Side-chain replacements in a minibinder against a Pseudomonas NTF2 fold immunity protein

The starting design was a 66-residue minibinder modelled with two helices lying against its target, an NTF2 fold immunity protein from Pseudomonas.

Target sequence: MKTETSKQVLIDFLTRMHHWEDAFYHKQEELDENGEDDSETVKEYKKQLEAIFEEFTINDSKNSERIIDMGCTFPTTYNPNDKIIPVEINDNEAVYLVEQSTGFKSTFRFTLTKSKETWFILKKERLTHNTTWARSTI

Starting design: QDVAEAIKYFRRAIDQYLKRKQRFQKMKDDGDSDISDEDLEKLRHFFRRFEEYKDAFEDELRRLQR

Modelled complex:
């Protein structure tokens, strides 16, 4: 029996997204430098992103916004080595903070929910300067 | 120096927005047809993503002012 904890699911998601973001960013930079069209690359990476979101996120139109706008930056938004702080963990819900060490140095809050014995990301939020949480694109 | 790094990161974060805006401008200049409902939806998502990056950038700048 393979049962992943909610924390391991989050780490796996951060890892997969880190590599996807890094690869897509650098591939797009390469194409731009060569003056080449990116349409085939966008199709390929969209399929990869759809697979990641199907595996790790709740199937909800609000969670698919990243697939519509696949924009990436460097350093990547996600890094599995960033500090992960548990906030609340129970049988059906798990909440973690992720503190970006690079980029905008944001604090993200991930809420995971259990569905059919598997943990999925329900939503992501970003801590604002007003100490409130704003919905953030996954 | 830290502010300069934040500005560079922000520019990289919005580069795809800027390229998409440039493509829309070219379509307009070439006399292409009206923007479809699907294109409007993509622009709406894109604009929200840009606002999110702007908010995160401004929050970083606030932290750096110390």
């Amino acid at each position: 029996m393979k049962t992943e904890t909610s924390k391991q699911v989050l780490i796996d998601f951060l890892t997969r997204m880190h590599h996807w973001e890094d690869a897509f960013y650098h591939k797009q930079e390469e194409l731009d430098e060569n003056g080449e069209d990116d349409s085939e690359t966008v199709k390929e990476y969209k399929k990869q992103l759809e697979a990641i979101f199907e595996e790790f996120t709740i199937n909800d139109s609000k969670n698919s916004e990243r697939i519509i706008d696949m924009g990436c930056t460097f350093p990547t938004t996600y890094n599995p080595n960033d500090k992960i702080i548990p906030v609340e963990i129970n049988d059906n819900e798990a909440v973690y903070l992720v503190e970006q060490s690079t980029g905008f140095k944001s604090t993200f809050r991930f809420t995971l929910t259990k569905s059919k014995e598997t943990w999925f990301i329900l939503k992501k939020e970003r801590l604002t300067h007003n100490t409130t949480w704003a919905r953030s694109t996954i | 120096q830290d502010v300069a790094e934040a500005i560079k990161y922000f520019r990289r974060a919005i580069d795809q927005y800027l390229k998409r805006k440039q493509r829309f401008q070219k379509m307009k200049d070439d006399g292409d047809s009206d923007i479809s409902d699907e294109d409007l939806e993509k622009l709406r998502h894109f604009f929200r993503r840009f606002e999110e990056y702007k908010d995160a950038f401004e929050d970083e700048l606030r932290r750096l002012q110390r």

On the binder's first helix, Tyr9 lay against the target's loops at Thr73 to Pro75 and Gly103 to Phe104, while Lys19, Arg20 and Arg23 formed salt bridges with the target's Asp32, Asp69 and Asp38, respectively. The second helix ran from the target's Glu65 and Ile68, past Ser136 and Thr137, to Phe104, Arg126 and His129. All structures and binding effects described here were computed and would need confirmation by experiment. Each candidate carried replacements in the parent, the best design at that point.

The first candidate combined Ala13 to Gln with His45 to Tyr, and the predicted verdict was reduced binding. Gln13 still touched the target's Thr73 but lost alanine's backbone hydrogen bond to it and its contact with Phe104. Tyr45 lay on the target's Glu65 and Ile68, as histidine had. The larger side chains thus found no new partners, though either could have caused the decline.

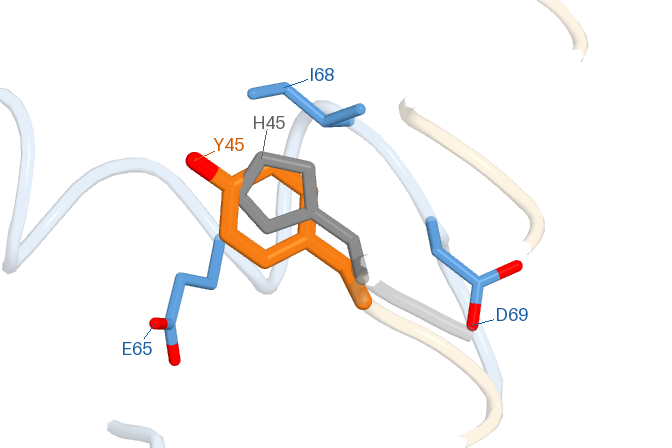
His45 to Tyr beside the target's Glu65, Ile68 and Asp69, with the old side chain gray, the new one orange and target residues blue. Here and below, any dashes link polar atoms that lie close in one sampled model; the text counts only contacts that most of the models share.

The computed effect of Lys42 to His was neutral. Lysine had only grazed the target's Ile68, whereas the histidine ring rested against it, but this added contact was not enough to displace the parent.

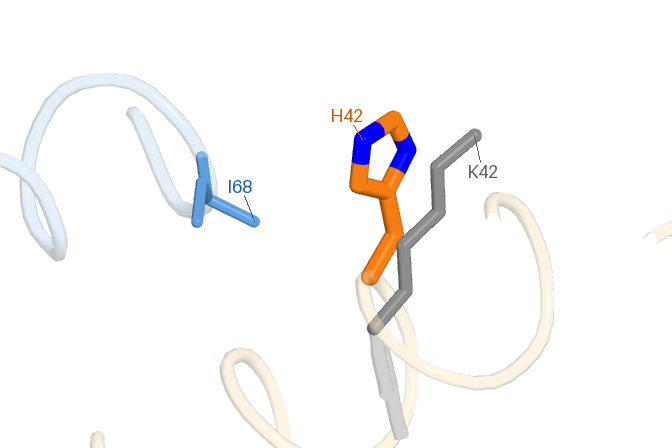
Lys42 to His beside the target's Ile68.

What Asp59 to Thr produced was much weaker predicted binding. Aspartate had formed a salt bridge with the target's Arg126 and a hydrogen bond with His129, and without it the complex could not be modelled reliably. Uncharged threonine cannot supply that salt bridge, which suggested that a suitably placed carboxylate mattered here.

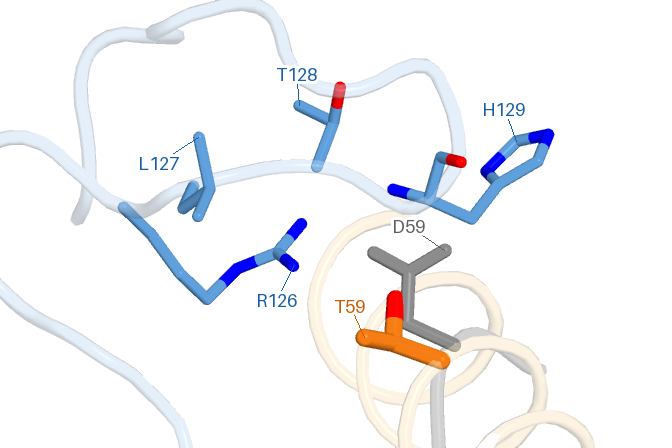
Asp59 to Thr near the target's Arg126, Thr128 and His129.

For Lys19 to Glu, the verdict was a large predicted loss of binding. Lysine had paired with the target's Asp32, and the candidate had no dependable placement on the target. Reversing the charge presumably turned attraction into repulsion at this acidic patch.

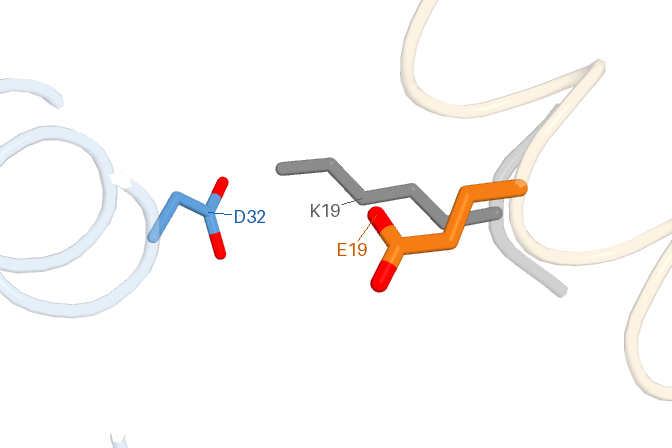
Lys19 to Glu, overlaid on the parent's pose, beside the target's Asp32.

The modelled effect of Ala13 to Val with Glu52 to Asp was strongly detrimental. Val13 kept contact with the target's Thr73 and Phe104 but lost the backbone hydrogen bond. Asp52, a methylene shorter than glutamate, gave up the hydrogen bonds to the target's Ser136 and Thr137 and scarcely reached the latter. Insufficient reach was a plausible cause, although the replacements were not separated.

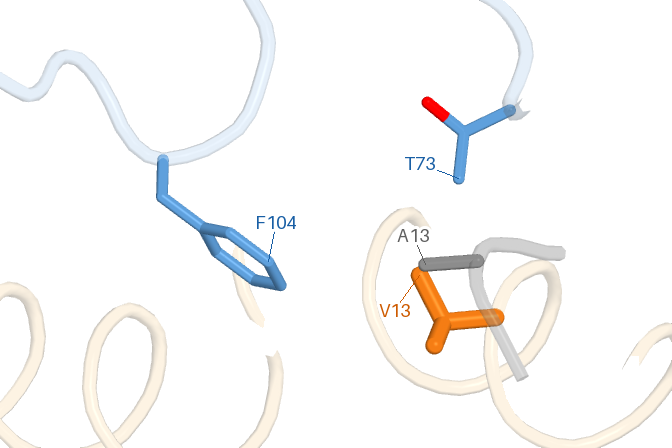
Ala13 to Val beside the target's Thr73 and Phe104.

Together, Gln16 to Arg and Arg49 to Trp produced essentially unaltered predicted binding. Arg16 kept the hydrogen bond to the target's Gln28, and added contact with Tyr25 and a salt bridge with Glu29. Trp49 spread over the target's Asp69 and Gly71 to Thr73, removing a positive charge near Arg66 but also a hydrogen bond to the Gly71 backbone. The binder's Tyr9 meanwhile lost much of its hold, so gains and losses may have cancelled. The parent was retained.

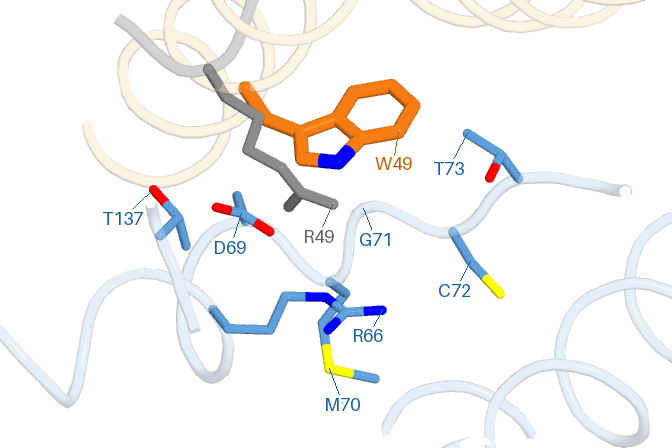
Arg49 to Trp near the target's Arg66, Asp69, Gly71 and Thr73.

The computed verdict on Arg12 to Met with His45 to Met was reduced binding. Met12 touched the target's Phe74 but could not donate arginine's hydrogen bond to its backbone, while Met45 retained histidine's partners. The binder's Ala13 also drew away from the target's Thr73. A looser grip on this loop may have contributed.

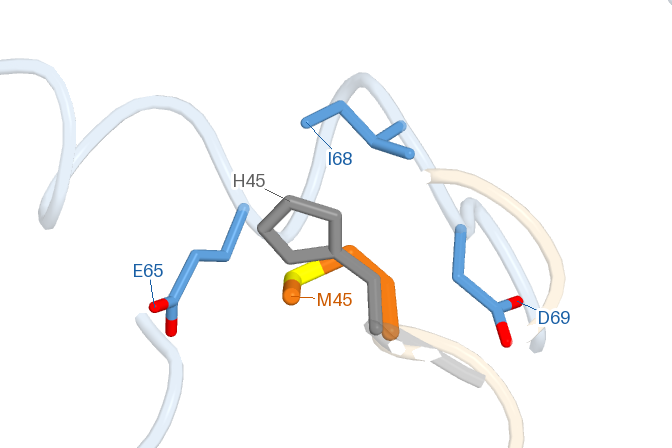
His45 to Met beside the target's Glu65, Ile68 and Asp69.

The predicted effect of His45 to Val was favorable, and this candidate became the parent. Valine met the same target residues, Glu65 and Ile68, while the binder's neighboring Arg44 gained a salt bridge with Glu65 and its Arg23 lost the one with Asp38. A compact, nonpolar side chain may have suited Ile68 while leaving room for Arg44.

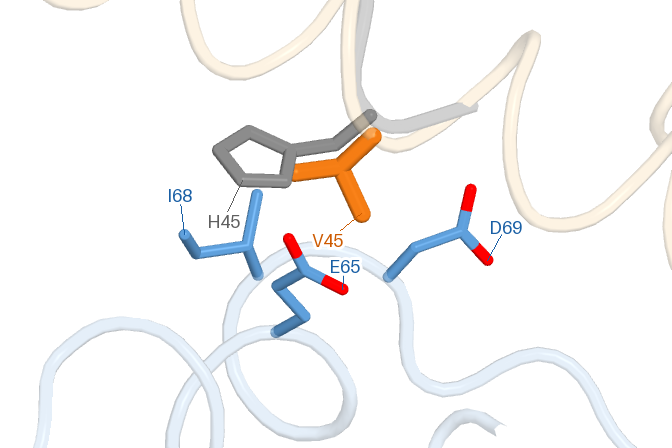
His45 to Val beside the target's Glu65, Ile68 and Asp69.

What Arg49 to Met produced was weaker modelled binding. In the new parent, arginine formed a salt bridge with the target's Asp69 and hydrogen bonds to the backbone of Asp69 and Gly71. Methionine kept only the packing against Asp69 and Thr137. The polar contacts appeared to outweigh any repulsion from the target's Arg66, although the tryptophan candidate had suggested that their loss could be offset.

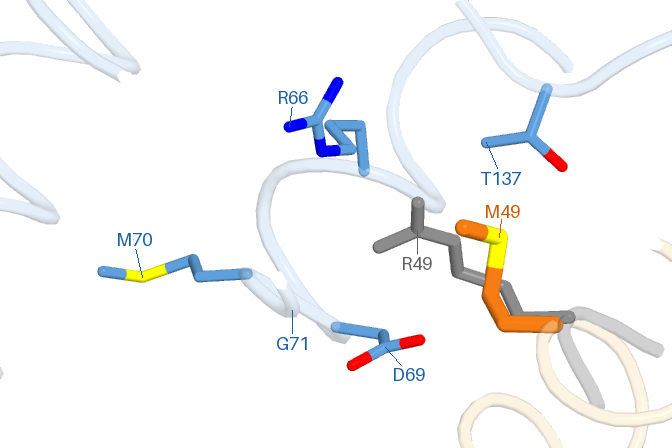
Arg49 to Met near the target's Arg66, Asp69, Gly71 and Thr137.

The verdict on Tyr9 to Leu was a predicted reduction in binding. Leucine still reached the target's Pro75, Gly103 and Phe104, but lost Thr73, Phe74 and the hydrogen bond to the Pro75 backbone. Spanning both loops seemed to require the length of the aromatic ring and its hydroxyl.

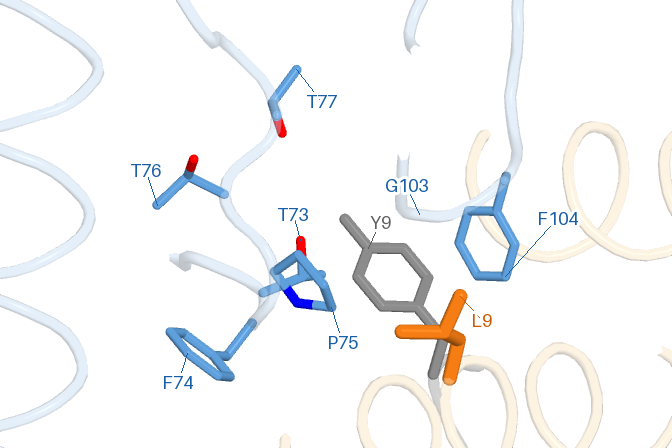
Tyr9 to Leu among the target's Thr73, Phe74, Pro75, Gly103 and Phe104.

The computed effect of Ala13 to His with Asp55 to Ser was neutral, and neither was kept. His13 lay against the target's Thr73 and Phe104, without the backbone hydrogen bond, and residue 55 stayed at the fringe of the target's Arg126. Neither added bulk at position 13 nor loss of that bond was therefore necessarily harmful.

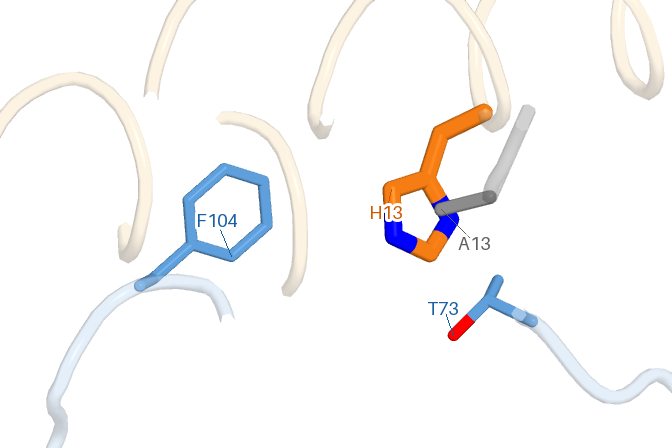
Ala13 to His beside the target's Thr73 and Phe104.

Glu60 to Arg produced no appreciable change in predicted binding, so the parent stood. Glutamate had touched the target's Phe104 and formed a salt bridge with Lys105. Arginine lay along both, despite placing its charge near that of the lysine. The added packing may have compensated for the lost pairing.

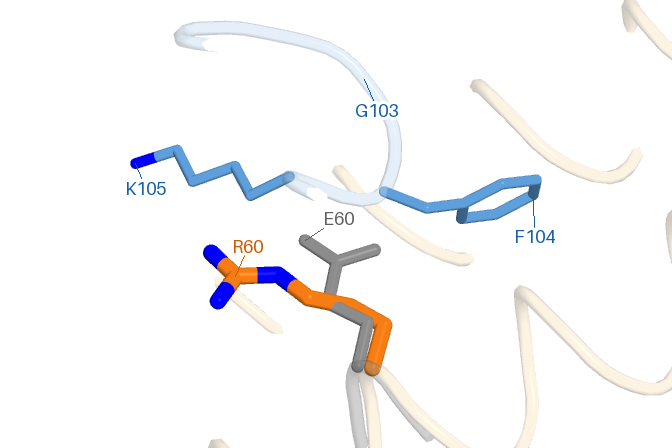
Glu60 to Arg beside the target's Phe104 and Lys105.

The modelled verdict on Arg12 to Trp with Glu52 to Gln was sharply reduced binding. No trustworthy arrangement of the complex emerged. The candidate had put a bulky ring where arginine bonded to the target's Phe74 backbone, and removed the charge from the residue that engaged Ser136 and Thr137. Either change might have been responsible.

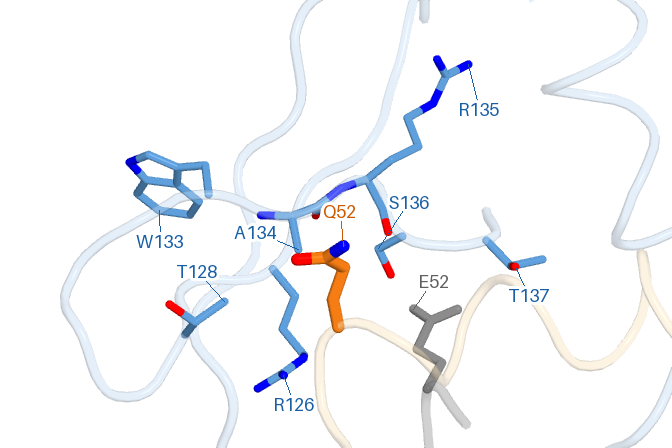
Glu52 to Gln, overlaid on the parent's pose, near the target's Arg135, Ser136 and Thr137.

The effect of Phe46 to Leu with Glu60 to Arg was predicted to be favorable, and both passed into the parent. Leu46, like phenylalanine, only brushed the target's Asp69, and Arg60 again lay along Phe104 and Lys105. Elsewhere, the binder's Lys19 settled against the target's Asp32 and its Arg20 against Asp69 and Gly71, while its Ala13 left Thr73. Since Arg60 alone had been neutral in the same parent, the gain pointed to Leu46 or the combination, perhaps through a shift in how the helices sat.

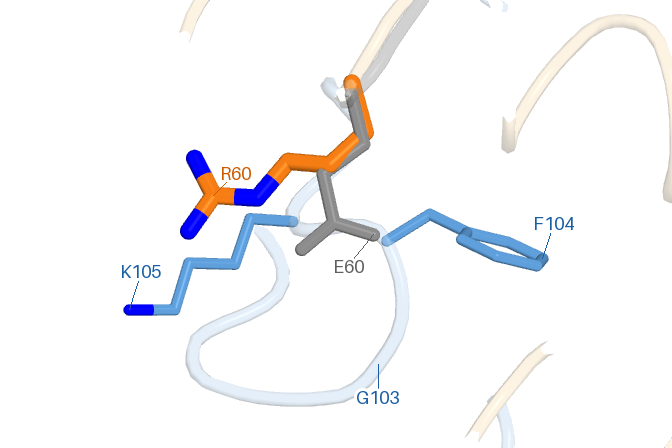
Glu60 to Arg beside the target's Gly103, Phe104 and Lys105.

What Val45 to Arg and Asp59 to Glu produced was far weaker computed binding. Arg45 kept valine's partners, but the binder's Arg44 lost its salt bridge with the target's Glu65. Glu59 remained against the target's Thr128 and His129 yet no longer paired with Arg126. Read alongside the threonine result, this suggested that position 59 needed aspartate's length as well as its charge, though Arg45 may have shared in the loss.

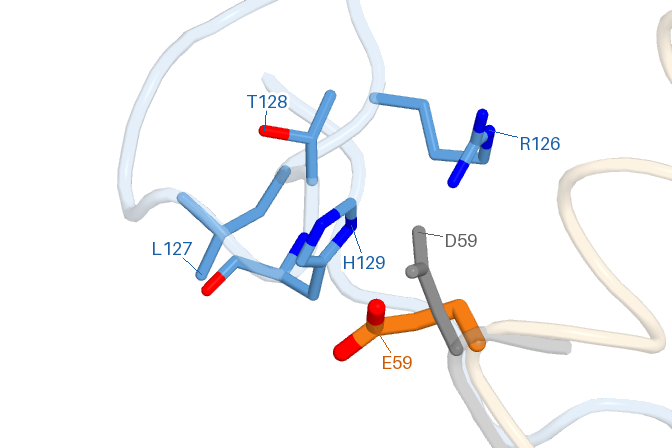
Asp59 to Glu near the target's Arg126, Thr128 and His129.

The predicted verdict on Arg48 to Lys with Arg49 to Ile was essentially unchanged binding, and the parent remained. Lys48 preserved the salt bridge with the target's Glu65, lost a hydrogen bond to Thr137, and no longer crowded the like charge of Arg135. Ile49 rested on the target's Asp69 and Thr137 without arginine's polar contacts, much as methionine had. The contacts did not clearly explain why this pair was tolerated when methionine was not.

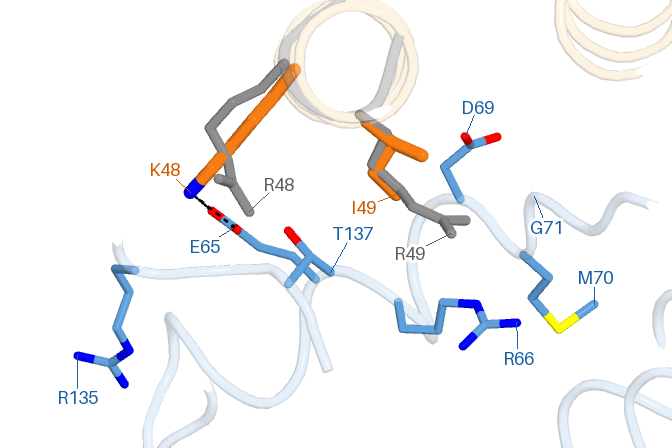
Arg48 to Lys and Arg49 to Ile near the target's Glu65, Asp69, Arg135 and Thr137.

The modelled effect of Tyr9 to Asn with Arg20 to Glu was detrimental. Asn9 formed hydrogen bonds with the target's Thr73 and the Phe74 backbone but no longer reached Pro75. Glu20 had no lasting contact, whereas arginine had covered the target's Gly71 and paired with Asp69. Both a shortened side chain and an acid facing an acid were plausible liabilities.

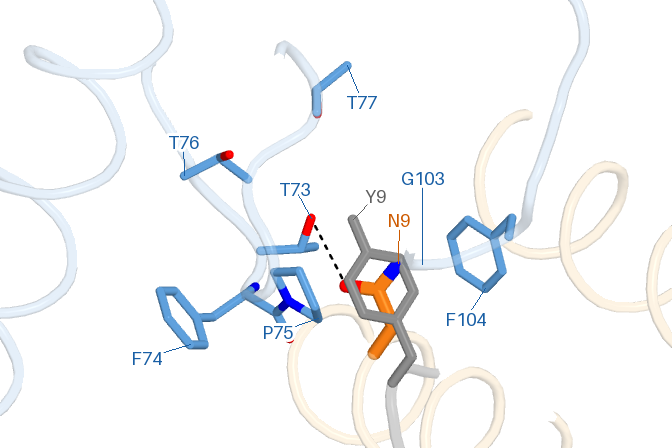
Tyr9 to Asn among the target's Thr73, Phe74, Pro75, Gly103 and Phe104.

Tyr17 to Trp with Lys42 to His produced tighter predicted binding, and both were carried forward. Neither aromatic residue at position 17 touched the target consistently. His42 again rested on the target's Ile68, and the binder's Glu52 gained packing against Thr137 while losing its hydrogen bond to Ser136. His42 alone had been neutral in the starting design, so the improvement may have depended on Trp17 or on the altered parent. Direct contacts did not settle the question.

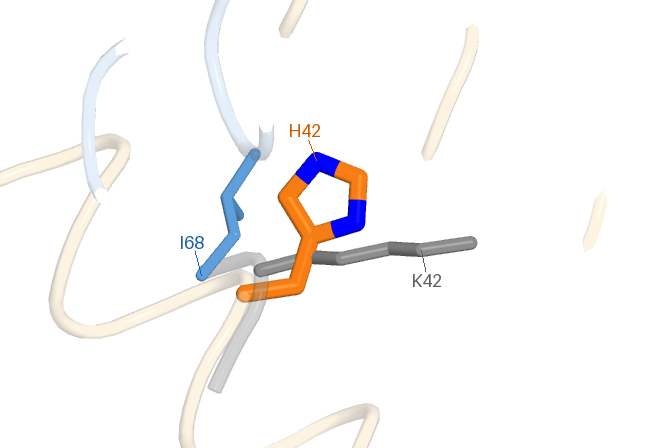
Lys42 to His next to the target's Ile68.

The computed verdict on Glu52 to His with Arg63 to Trp was reduced binding. His52 touched the target's Ser136 and kept a hydrogen bond to Thr137, but lost the one to its backbone. Trp63 made no stable contact, whereas arginine had bonded to the backbone of the target's Phe104 and Lys105. Both rings probably served these backbone groups less well than the long, charged side chains they replaced.

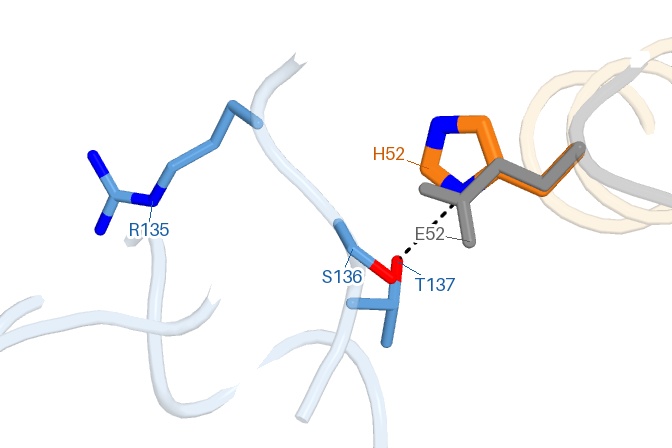
Glu52 to His beside the target's Arg135, Ser136 and Thr137.

The best design overall was thus the parent carrying Tyr17 to Trp, Lys42 to His, His45 to Val, Phe46 to Leu and Glu60 to Arg. Its interface was modelled with confidence, and it was predicted to bind far better than the starting design.

Final design: QDVAEAIKYFRRAIDQWLKRKQRFQKMKDDGDSDISDEDLEHLRVLFRRFEEYKDAFEDRLRRLQR

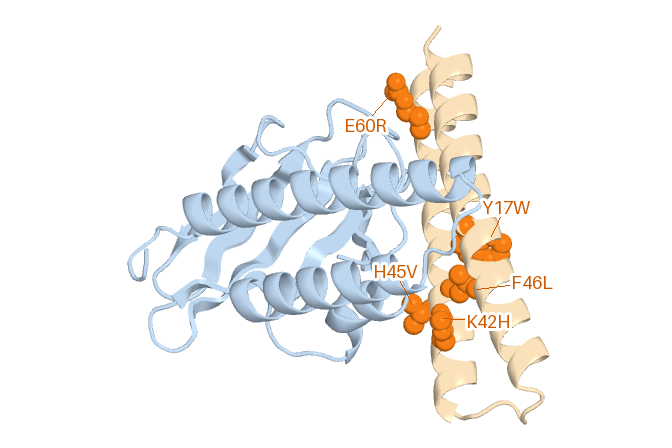
The final complex, with the target pale blue, the binder pale orange and the side chains that differ from the start shown as orange spheres.

Taken together, the predictions favored a binder that answered the target's acidic residues with positive charges: Lys19 facing Glu29 and Asp32, Arg20 and Arg49 facing Asp69, and Arg44 and Arg48 facing Glu65. They favored a short acid at position 59 for the target's Arg126 and His129, and a tyrosine at position 9 spanning the target's Pro75 and Phe104 loops, with the binder's Phe10, Ala56 and Phe57 also covering Phe104. Against the target's Ile68, a compact nonpolar residue at position 45 was preferred. Glu52, Arg12 and Arg63, which bonded to the target's backbone, appeared worth keeping, although they were only ever replaced in pairs with other changes.

The predictions argued against acids at positions 19 and 20, smaller residues at 9, threonine or glutamate at 59, methionine at 49 and probably long or bulky residues at 45. Position 60 accepted either charge. Leu46 and Trp17 accompanied predicted gains while making little or no contact, so positions at the margin of the interface also merited attention once the main contacts were in place.